The binder, an antibody Fv, covers a patch of loops and adjoining helices on the PNT domain of the bovine transcription factor ETV6, where hydrophobic side chains lie among charged ones and exposed backbone.

Target sequence: ALRMEEDSIRLPAHLRLQPMFWSRDDVAQWLKWAENEFSLRPIDSNTFEMNGKALLLLTKEDFRYRSPHSGDVLYELLQHILKQR

Starting design and first baseline: VH: EVQLLESGGGLVQPGGSLRLSCAASGFTFSSYGMSWVRQAPGKGLEWVSSISDDGSTIYYADSVKGRFTISRDNSKNTLYLQMNSLRAEDTAVYYCARGDDWHPSNGATMVVWGQGTTVTVSS VL: QAVLTQPASLSASPGASASLTCTLRSGIGVRFKSIYWYQQKPGSPPQYLLRYITDSEKQQGSGVPSRFSGSKDASANAGILLISGLQSEDEADYYCMILHRNGRVFGGGTKLTVL

Co-folded model of the target and the binder:
């Protein structure tokens, strides 16, 4: 069998539950993980002081407003994670 | 004003050892991740190793794991590369590089480069 | 298969534009990757040019002219370095780099000739 190439988003183990169930601390850890994984400009930890349920209610425009540099990347990443289950 | 100055290169036999140093000046050394990148004669760039600003996170290329050790002394503004069990394929110019000014804990990249020091491994 | 593939050479005329590609291996998507670009002239160390993720998340290197810019071609799974208004001093080797599996991987480099 062919060896599987690594191209999927691999969240830290404690973040692999559905984003709907992320605590406020999980969201903060997700932001820090994304910052390091994708070499994003620093994301202030208070930019998204909310749990996963609230995070999922935000629109792309809300992400852009809160994080002008990284908001588009974060929004698209969240949609990607939701599609992967 | 930002300067990175490598030293410690030279001619060494296979199986030998060398220690490279990179003296940093013109910036707050302890706030930046650092890397070593090498370039064999006539070849492209090859990343060797990176170290975070406080030294707590270290990465190595597979080709050097177990033989090379990156370290830093923030009190002396100096980055090091201890190279053991040297092989002919380690022959290269070795560059010291400083990472992004906004991602110091990552040490991920090479934004400011030194002039390089030459290591030749030959019998 | 190499993680990053760059054409070995590219030629273009002064005043024209050059589009240098950096293609990621099948199985590694370009969408979220931060693509770093470097210029190296003979006998000199590399110099950082820029990095690009999206139009809102990018960085120009200090002193690098705005005629150097980054982009991506999602359908080709590639990062792109665009150099417009080519000048003779742009003749150099150009490398792309990404973070991959906690390592850093360079492409093989493209020698740009300005004729």
């Amino acid at each position: 069998a062919l060896r599987m190439e690594e191209d999927s988003i691999r969240l830290p183990a404690h973040l692999r539950l559905q984003p709907m169930f992320w605590s406020r601390d999980d969201v903060a850890q997700w932001l820090k993980w994304a910052e390091n994984e994708f070499s994003l400009r620093p994301i202030d930890s208070n930019t998204f002081e909310m749990n996963g349920k609230a995070l999922l209610l935000l629109t792309k425009e809300d992400f852009r407003y809160r994080s002008p540099h990284s908001g588009d990347v974060l929004y698209e990443l969240l949609q990607h994670i939701l599609k992967q289950r | 004003e930002v300067q990175l100055l490598e030293s410690g290169g030279g001619l060494v036999q296979p199986g030998g050892s060398l220690r490279l140093s990179c003296a940093a000046s013109g910036f707050t050394f302890s706030s930046y991740g650092m890397s070593w990148v090498r370039q064999a004669p006539g070849k492209g760039l090859e990343w060797v190793s990176s170290i975070s600003d406080d030294g707590s996170t270290i990465y190595y290329a597979d080709s050097v794991k177990g033989r090379f050790t990156i370290s830093r002394d923030n009190s002396k503004n100096t980055l090091y590369l201890q190279m053991n069990s040297l092989r002919a394929e380690d022959t290269a110019v070795y560059y010291c590089a400083r990472g992004d000014d906004w991602h110091p804990s990552n040490g991920a990249t090479m934004v400011v480069w030194g002039q390089g020091t030459t290591v030749t491994v030959s019998s | 298969q190499a993680v990053l593939t760059q054409p070995a050479s590219l030629s273009a005329s002064p005043g024209a534009s050059a589009s240098l590609t950096c293609t990621l291996r099948s199985g590694i998507g370009v969408r979220f990757k931060s693509i770093y670009w470097y210029q190296q002239k003979p006998g000199s160390p590399p110099q950082y040019l820029l990095r690009y993720i999206t139009d809102s998340e990018k960085q120009q290197g200090s002193g690098v002219p705005s005629r150097f810019s980054g982009s991506k071609d999602a359908s080709a799974n590639a990062g792109i370095l665009l150099i417009s208004g080519l000048q003779s001093e742009d003749e150099a080797d150009y490398y792309c780099m990404i973070l991959h599996r906690n390592g850093r991987v360079f492409g093989g480099g493209t020698k740009l000739t300005v004729l």

All structures and effects on binding here come from a structure prediction model and are presumably reasonable estimates, not measurements. Numbering is sequential along each chain. Binder residues are marked heavy-chain or light-chain; unmarked residues are the target's.

## Variant 1

Alanine goes in place of heavy-chain Gly107, a CDR-H3 residue with no steady target contact. Predicted affinity is about the same, and the baseline stays. Alanine makes no lasting contact either, so its methyl group seems merely tolerated.

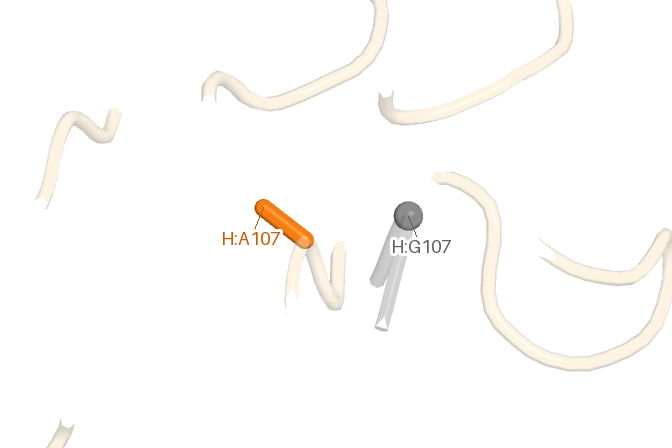
Alanine (orange) in place of heavy-chain Gly107 (gray), with no target residue (blue in close-ups) near enough to draw. In every panel, a dashed line is a polar contact in that particular model; the text goes by what most predictions agree on, which may be fewer bonds.

## Variant 2

Glutamine stands in place of heavy-chain Trp102, which lies against Arg41 and Pro42 in a target loop. The variant ranks lower. Glutamine touches and hydrogen-bonds to Arg41 but leaves Pro42, suggesting that a polar bond cannot replace nonpolar coverage here.

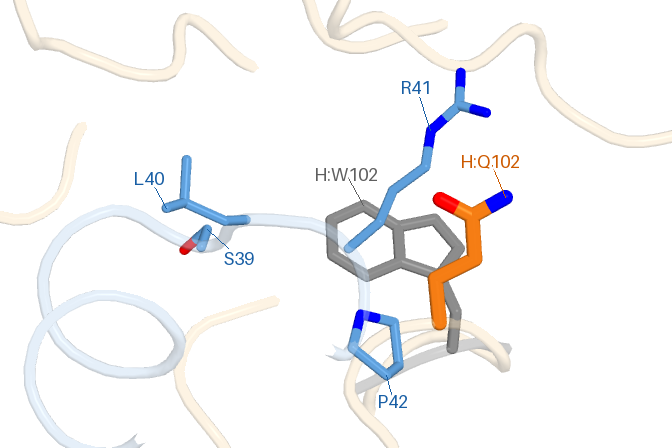
Glutamine in place of heavy-chain Trp102, beside target Arg41 and Pro42.

## Variant 3

The changes are phenylalanine in place of light-chain Ile28, glutamine in place of light-chain Glu57 and serine in place of light-chain Arg101. The isoleucine grazes Glu6 and Asp7, and the arginine pairs with Glu6. The glutamate, in CDR-L2, sits against Leu40 and His69, forms a salt bridge with Arg41, and hydrogen-bonds to Ser70 and the Arg41 backbone.

Predicted affinity is far lower. No reliable pose emerges, so the removal of two salt bridges is only a plausible cause.

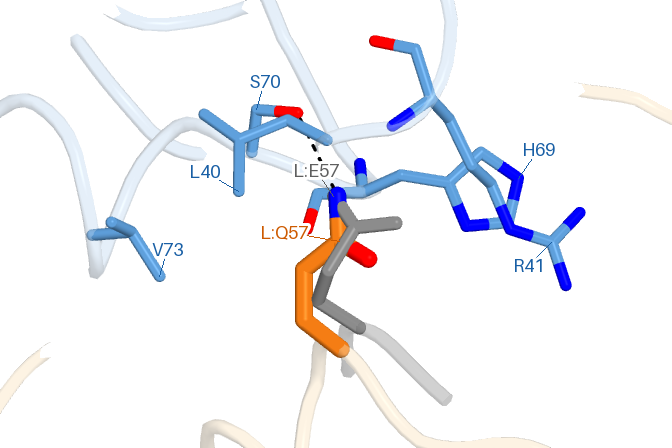
Glutamine in place of light-chain Glu57, near target Arg41, His69 and Ser70.

## Variant 4

Leucine in place of heavy-chain Trp102, which covers Arg41 and Pro42, accompanies alanine in place of the noncontacting heavy-chain Gly107. The pair ranks level with the baseline and is not kept. Leucine preserves both contacts, so an aromatic ring appears unnecessary.

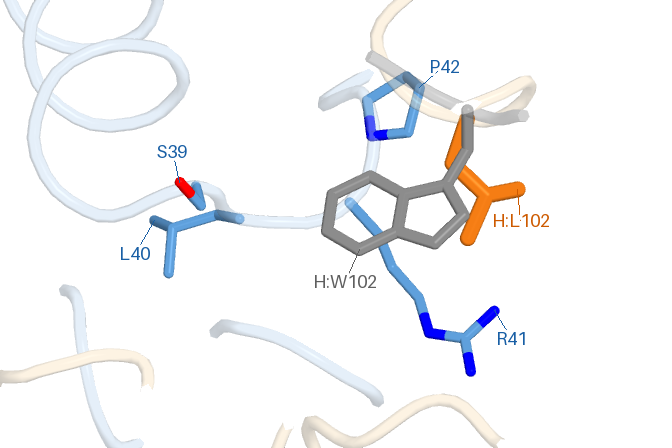
Leucine in place of heavy-chain Trp102, beside target Arg41 and Pro42.

## Variant 5

This variant has glutamine in place of light-chain Arg31, aspartate in place of light-chain Glu57 and histidine in place of light-chain Arg101. The originals form salt bridges with Glu76, Arg41 and Glu6, respectively.

It underperforms in silico. Aspartate keeps the bonds to Arg41 and Ser70 but no longer rests against Leu40 or His69. Glutamine only brushes Glu76, and histidine turns to Asp7. Both lost charge pairs and the shorter acid may contribute.

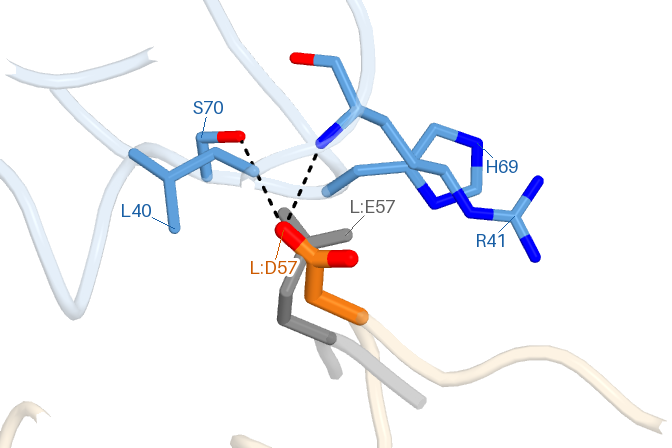
Aspartate in place of light-chain Glu57, near target Arg41 and Ser70.

## Variant 6

Glutamine goes in place of heavy-chain His103, which touches Glu35, Ser39 and Leu40 and bonds to the Leu40 backbone. With it come tyrosine in place of light-chain Arg31, the partner of Glu76, and leucine in place of light-chain Arg51, a framework residue bonded to the Ser39 backbone.

The combination is predicted to destabilize the complex. Glutamine bonds to the Glu35 and Leu40 backbones, while tyrosine leans on Glu76 and bonds to the Asp72 backbone. The salt bridge and the Ser39 bond disappear, which may explain the decline.

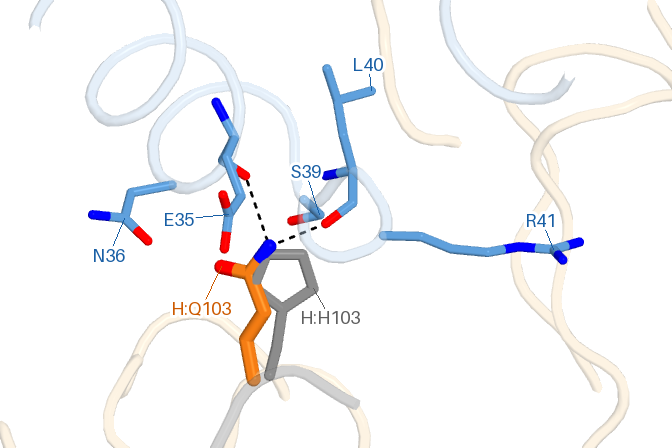
Glutamine in place of heavy-chain His103, near target Glu35 and Leu40.

## Variant 7

Asparagine stands in place of light-chain His100, a CDR-L3 residue that grazes Glu6. The ranking hardly moves, and the baseline stays. Asparagine has no steady contact, consistent with a peripheral position.

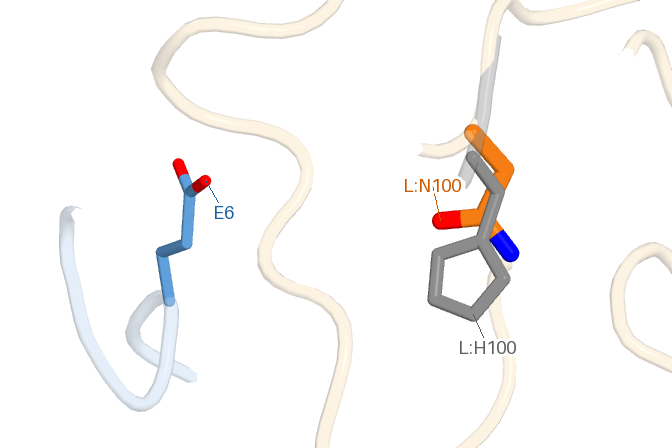
Asparagine in place of light-chain His100, near target Glu6.

## Variant 8

Two partners of Arg41 change together, with glycine in place of heavy-chain Trp102 and glutamine in place of light-chain Glu57. The variant comes out far behind in the prediction. The model cannot place the binder confidently, perhaps because Arg41 loses both nonpolar cover and its countercharge.

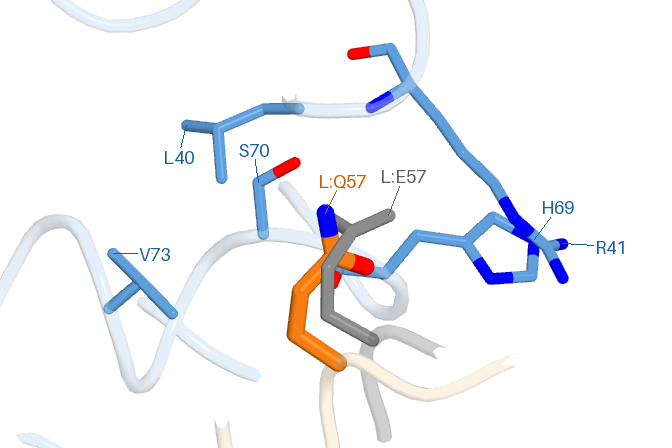
Glutamine in place of light-chain Glu57, near target Leu40, Arg41 and Ser70.

## Variant 9

Threonine goes in place of light-chain Leu99, which just reaches Ser39. Predicted affinity is slightly lower. Threonine's contact is equally marginal, but heavy-chain Trp102 leaves Arg41 and heavy-chain His103 loses its Leu40 bond, so the cost may be indirect.

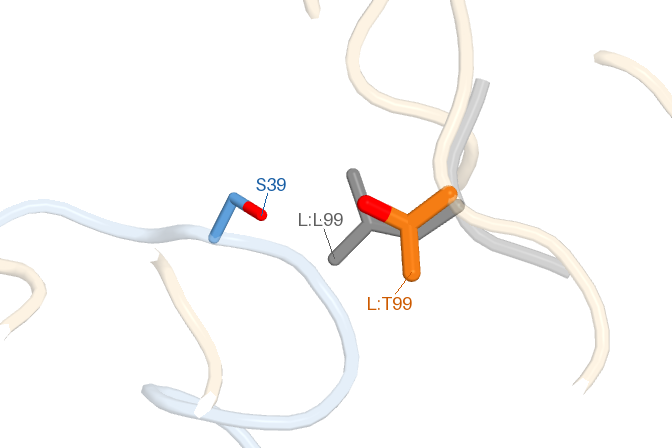
Threonine in place of light-chain Leu99, near target Ser39.

## Variant 10

Threonine goes in place of light-chain Ser34, which skims Phe38 and Ser39, and tyrosine in place of light-chain Ser56, which hydrogen-bonds with His69. Lysine in place of light-chain Arg101 alters the partner of Glu6.

The variant ranks lower. Threonine bonds to the Phe38 backbone and tyrosine reaches Arg64 and Asp72, but lysine touches Glu6 without a salt bridge, and light-chain Arg51 releases Ser39. The added contacts apparently fail to offset these losses.

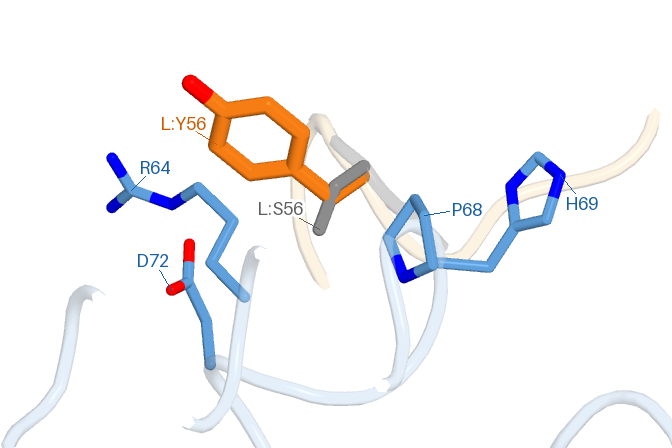
Tyrosine in place of light-chain Ser56, near target Arg64, His69 and Asp72.

## Variant 11

Phenylalanine goes in place of heavy-chain Trp102, over Arg41 and Pro42, and lysine in place of the noncontacting light-chain Ser26. Glycine goes in place of light-chain Phe32, a CDR-L1 residue nestled among Phe38, Glu76, Leu77 and His80.

The set underperforms by a wide margin in silico and yields no dependable pose. Removing the ring from that helical patch is a likely cause, though it is not tested alone.

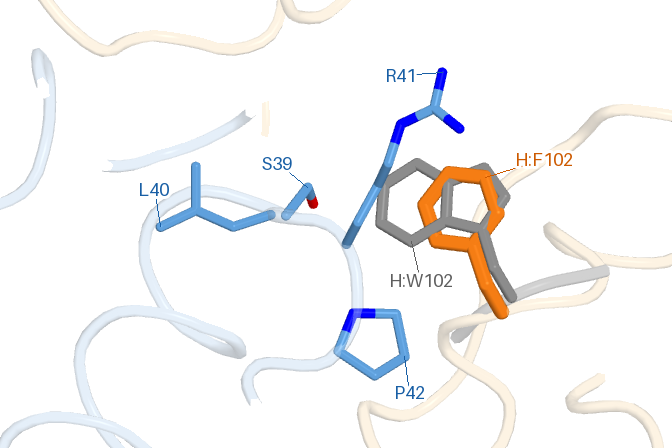
Phenylalanine in place of heavy-chain Trp102, beside target Arg41 and Pro42.

## Variant 12

Glutamine in place of heavy-chain His103 comes with lysine in place of heavy-chain Ala108. The histidine meets Glu35, Ser39 and Leu40, whereas the alanine has no steady contact.

Predicted affinity is far higher, and this becomes the baseline. Glutamine keeps the Leu40 backbone bond and lies along Glu35, Asn36 and Ser39, while lysine bonds to the Asn36 backbone. Lysine's long reach plausibly gives CDR-H3 another anchor. The gain comes even though light-chain Glu57 loses its salt bridge.

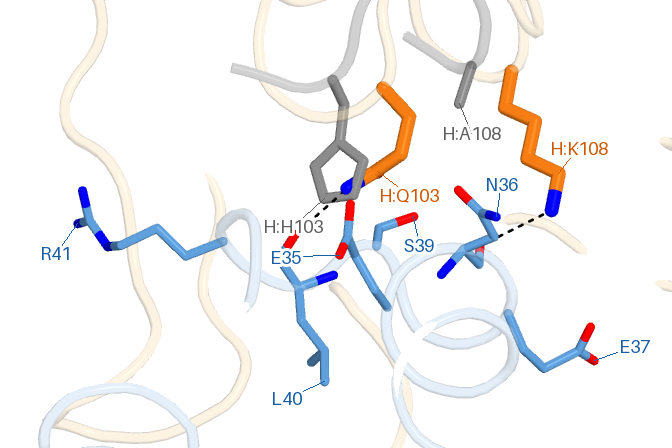
Glutamine in place of heavy-chain His103 and lysine in place of heavy-chain Ala108, near target Glu35, Asn36 and Leu40.

## Variant 13

Methionine goes in place of heavy-chain Trp102, which now spans Ser39 to Pro42, and serine in place of heavy-chain Gln103, which touches Glu35, Asn36 and Ser39. Arginine goes in place of light-chain His100, at the edge of Glu6.

The variant ranks far lower. Methionine covers only Arg41 and Pro42, and serine retains only the Leu40 backbone bond. Arginine pairs with Glu6 and Asp7, but thinner CDR-H3 packing seems to outweigh that.

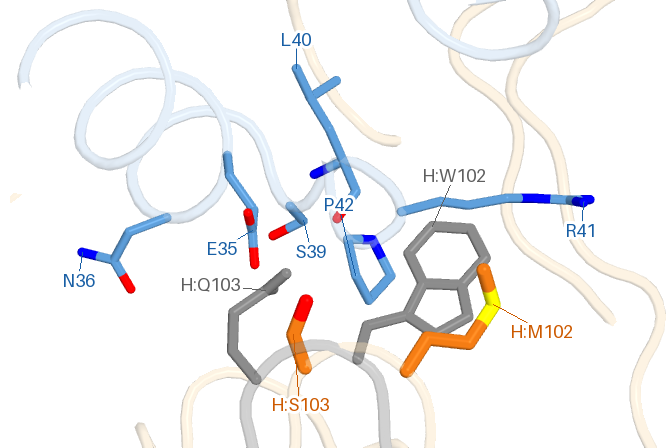
Methionine in place of heavy-chain Trp102 and serine in place of heavy-chain Gln103, along target Ser39 to Pro42.

## Variant 14

Histidine returns in place of heavy-chain Gln103, which contacts Glu35, Asn36, Ser39 and the Leu40 backbone. It comes out slightly ahead in the prediction and is carried forward. Histidine keeps all these contacts except Asn36, which does not explain its edge. Heavy-chain Lys108 is now the only difference from the start, so the earlier large gain can be assigned to it.

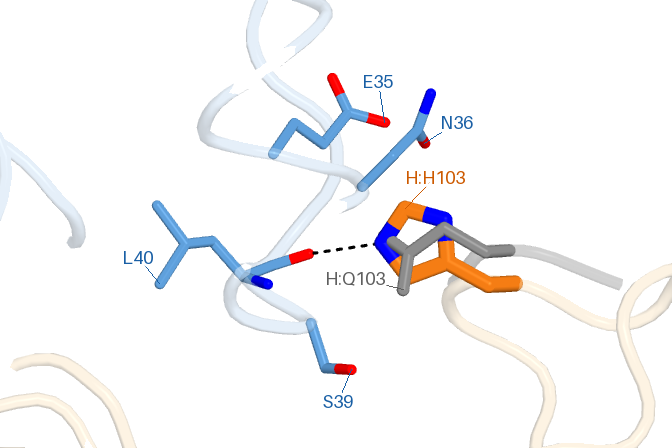
Histidine in place of heavy-chain Gln103, near target Glu35, Ser39 and Leu40.

## Variant 15

Arginine goes in place of heavy-chain His103, which bonds to the Leu40 backbone, and glycine in place of the noncontacting heavy-chain Ser105. Serine goes in place of light-chain Arg101, which pairs with Glu6.

Together they are predicted to destabilize the complex greatly. Arginine pairs with Glu35 but misses Leu40, neither small residue holds a contact, and heavy-chain Trp102 slips off Leu40 and Pro42. A looser CDR-H3 and the lost Glu6 bridge could both matter.

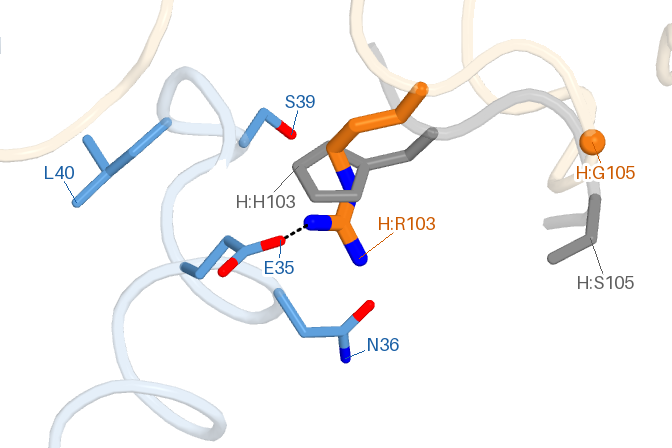
Arginine in place of heavy-chain His103 and glycine in place of heavy-chain Ser105, near target Glu35 and Leu40.

## Variant 16

Aspartate goes in place of heavy-chain Trp102, over Leu40 to Pro42, and tyrosine in place of light-chain Phe32, against Ile9 and the helical patch. Glutamate goes in place of light-chain Lys58, whose backbone bonds to Arg41.

Predicted affinity is much lower, with no trustworthy pose. Polar groups at two nonpolar contacts may be costly to bury, but the three effects cannot be separated.

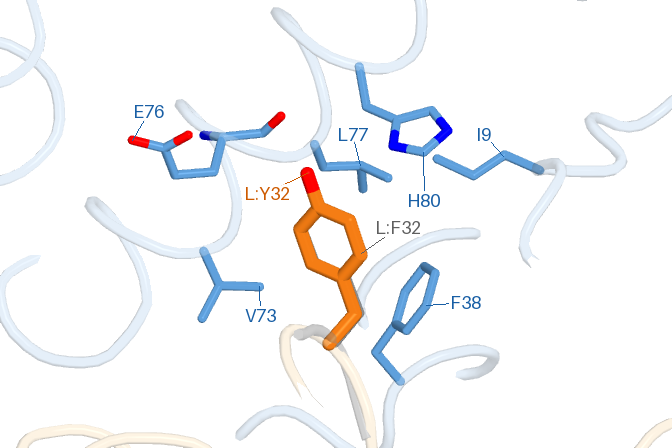
Tyrosine in place of light-chain Phe32, among target Ile9, Phe38, Leu77 and His80.

## Variant 17

Glycine goes in place of heavy-chain Asp53, a CDR-H2 residue without steady contact, and glutamine in place of heavy-chain His103, beside Glu35, Ser39 and Leu40. Methionine goes in place of light-chain Ser34, which grazes Phe38.

The variant outperforms the baseline in silico, and all three changes are kept. Glycine makes no steady contact, glutamine keeps just the Leu40 backbone bond, and methionine skims Phe38 and Ser39, which explains little. The benefit may be indirect, since light-chain Glu57 regains its Arg41 salt bridge, light-chain Ile53 meets Leu40 and light-chain Gly27 bonds to Asp7.

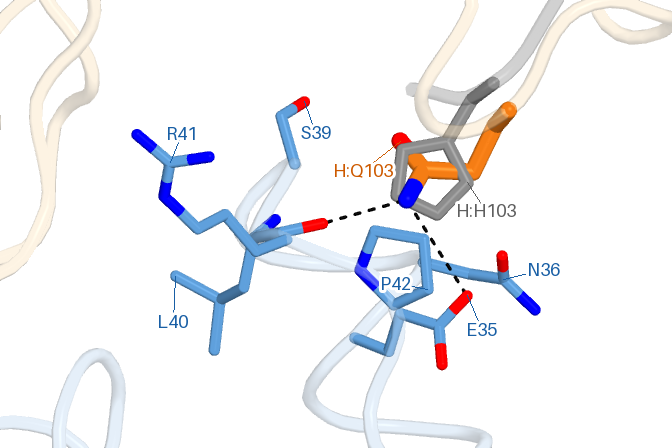
Glutamine in place of heavy-chain His103, near target Glu35, Ser39 and Leu40.

## Variant 18

This variant has alanine in place of light-chain Gly29, phenylalanine in place of light-chain Ser56 and leucine in place of light-chain Glu57. The glycine backbone bonds to Asp7, the serine to His69, and the glutamate to Arg41 and Ser70.

It falls far behind in the prediction. Alanine keeps the Asp7 bond, and phenylalanine spreads over Arg64, His69 and Asp72 but loses the bond to the His69 backbone. Leucine sits in the glutamate's site without its salt bridge or hydrogen bonds, suggesting that this surface needs polar partners.

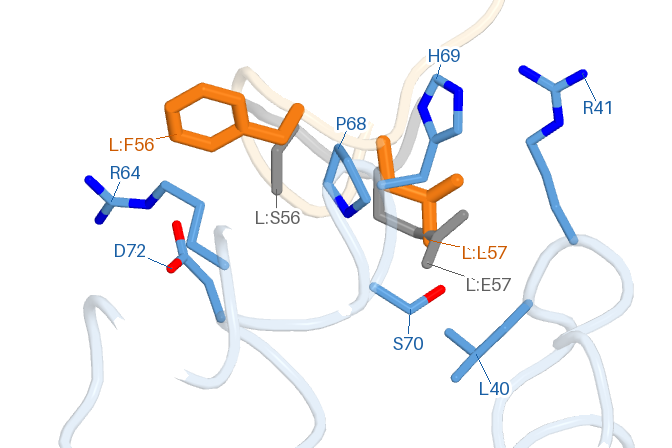
Leucine in place of light-chain Glu57 and phenylalanine in place of light-chain Ser56, near target Arg41, His69 and Ser70.

## Variant 19

Arginine stands in place of heavy-chain Gln103, which bonds to the Leu40 backbone. Predicted affinity is essentially unchanged, so glutamine stays. Arginine keeps that bond, adds one to the Ser39 backbone and pairs with Glu35, but heavy-chain Lys108 loses Asn36. Gains and losses may cancel.

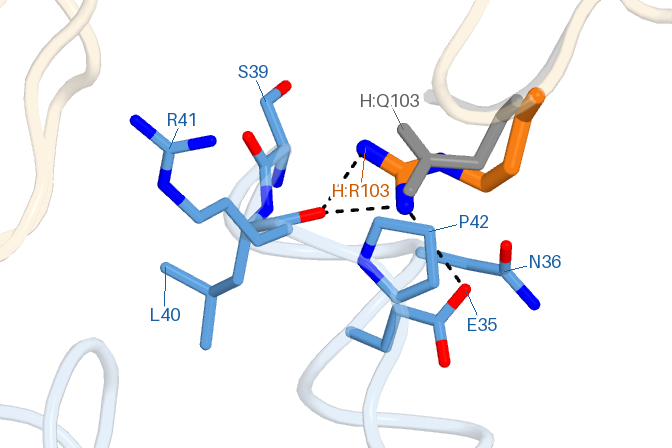
Arginine in place of heavy-chain Gln103, near target Glu35, Asn36 and Leu40.

## Final design and what the predictions favor

Variant 17 is the best overall, with a confidently modelled interface and far higher predicted affinity than the start. It carries heavy-chain Gly53, Gln103 and Lys108, plus light-chain Met34.

Final sequence: VH: EVQLLESGGGLVQPGGSLRLSCAASGFTFSSYGMSWVRQAPGKGLEWVSSISGDGSTIYYADSVKGRFTISRDNSKNTLYLQMNSLRAEDTAVYYCARGDDWQPSNGKTMVVWGQGTTVTVSS VL: QAVLTQPASLSASPGASASLTCTLRSGIGVRFKMIYWYQQKPGSPPQYLLRYITDSEKQQGSGVPSRFSGSKDASANAGILLISGLQSEDEADYYCMILHRNGRVFGGGTKLTVL

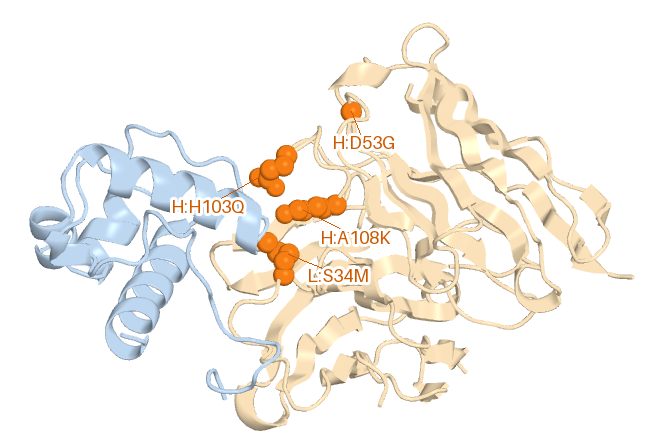
The final complex, with the target pale blue, the binder pale orange and side chains that differ from the start as orange spheres.

In CDR-H3, the predictions favor lysine at heavy-chain position 108, reaching the Asn36 backbone, and a large nonpolar side chain at position 102 over Arg41 and Pro42, where tryptophan or leucine serves. Heavy-chain position 103 accepts histidine, glutamine or arginine, each able to bond to the Leu40 backbone.

The light-chain evidence comes mostly from combined changes and is less certain. It favors phenylalanine at position 32 against the helical patch, serine at 56 beside His69, glutamate at 57 facing Arg41 and Ser70, and arginines at 31 and 101 opposite Glu76 and Glu6.

The predictions argue against glycine or polar groups at the two nonpolar anchors, against neutralizing light-chain Glu57, and against trading salt bridges and backbone hydrogen bonds for extra bulk.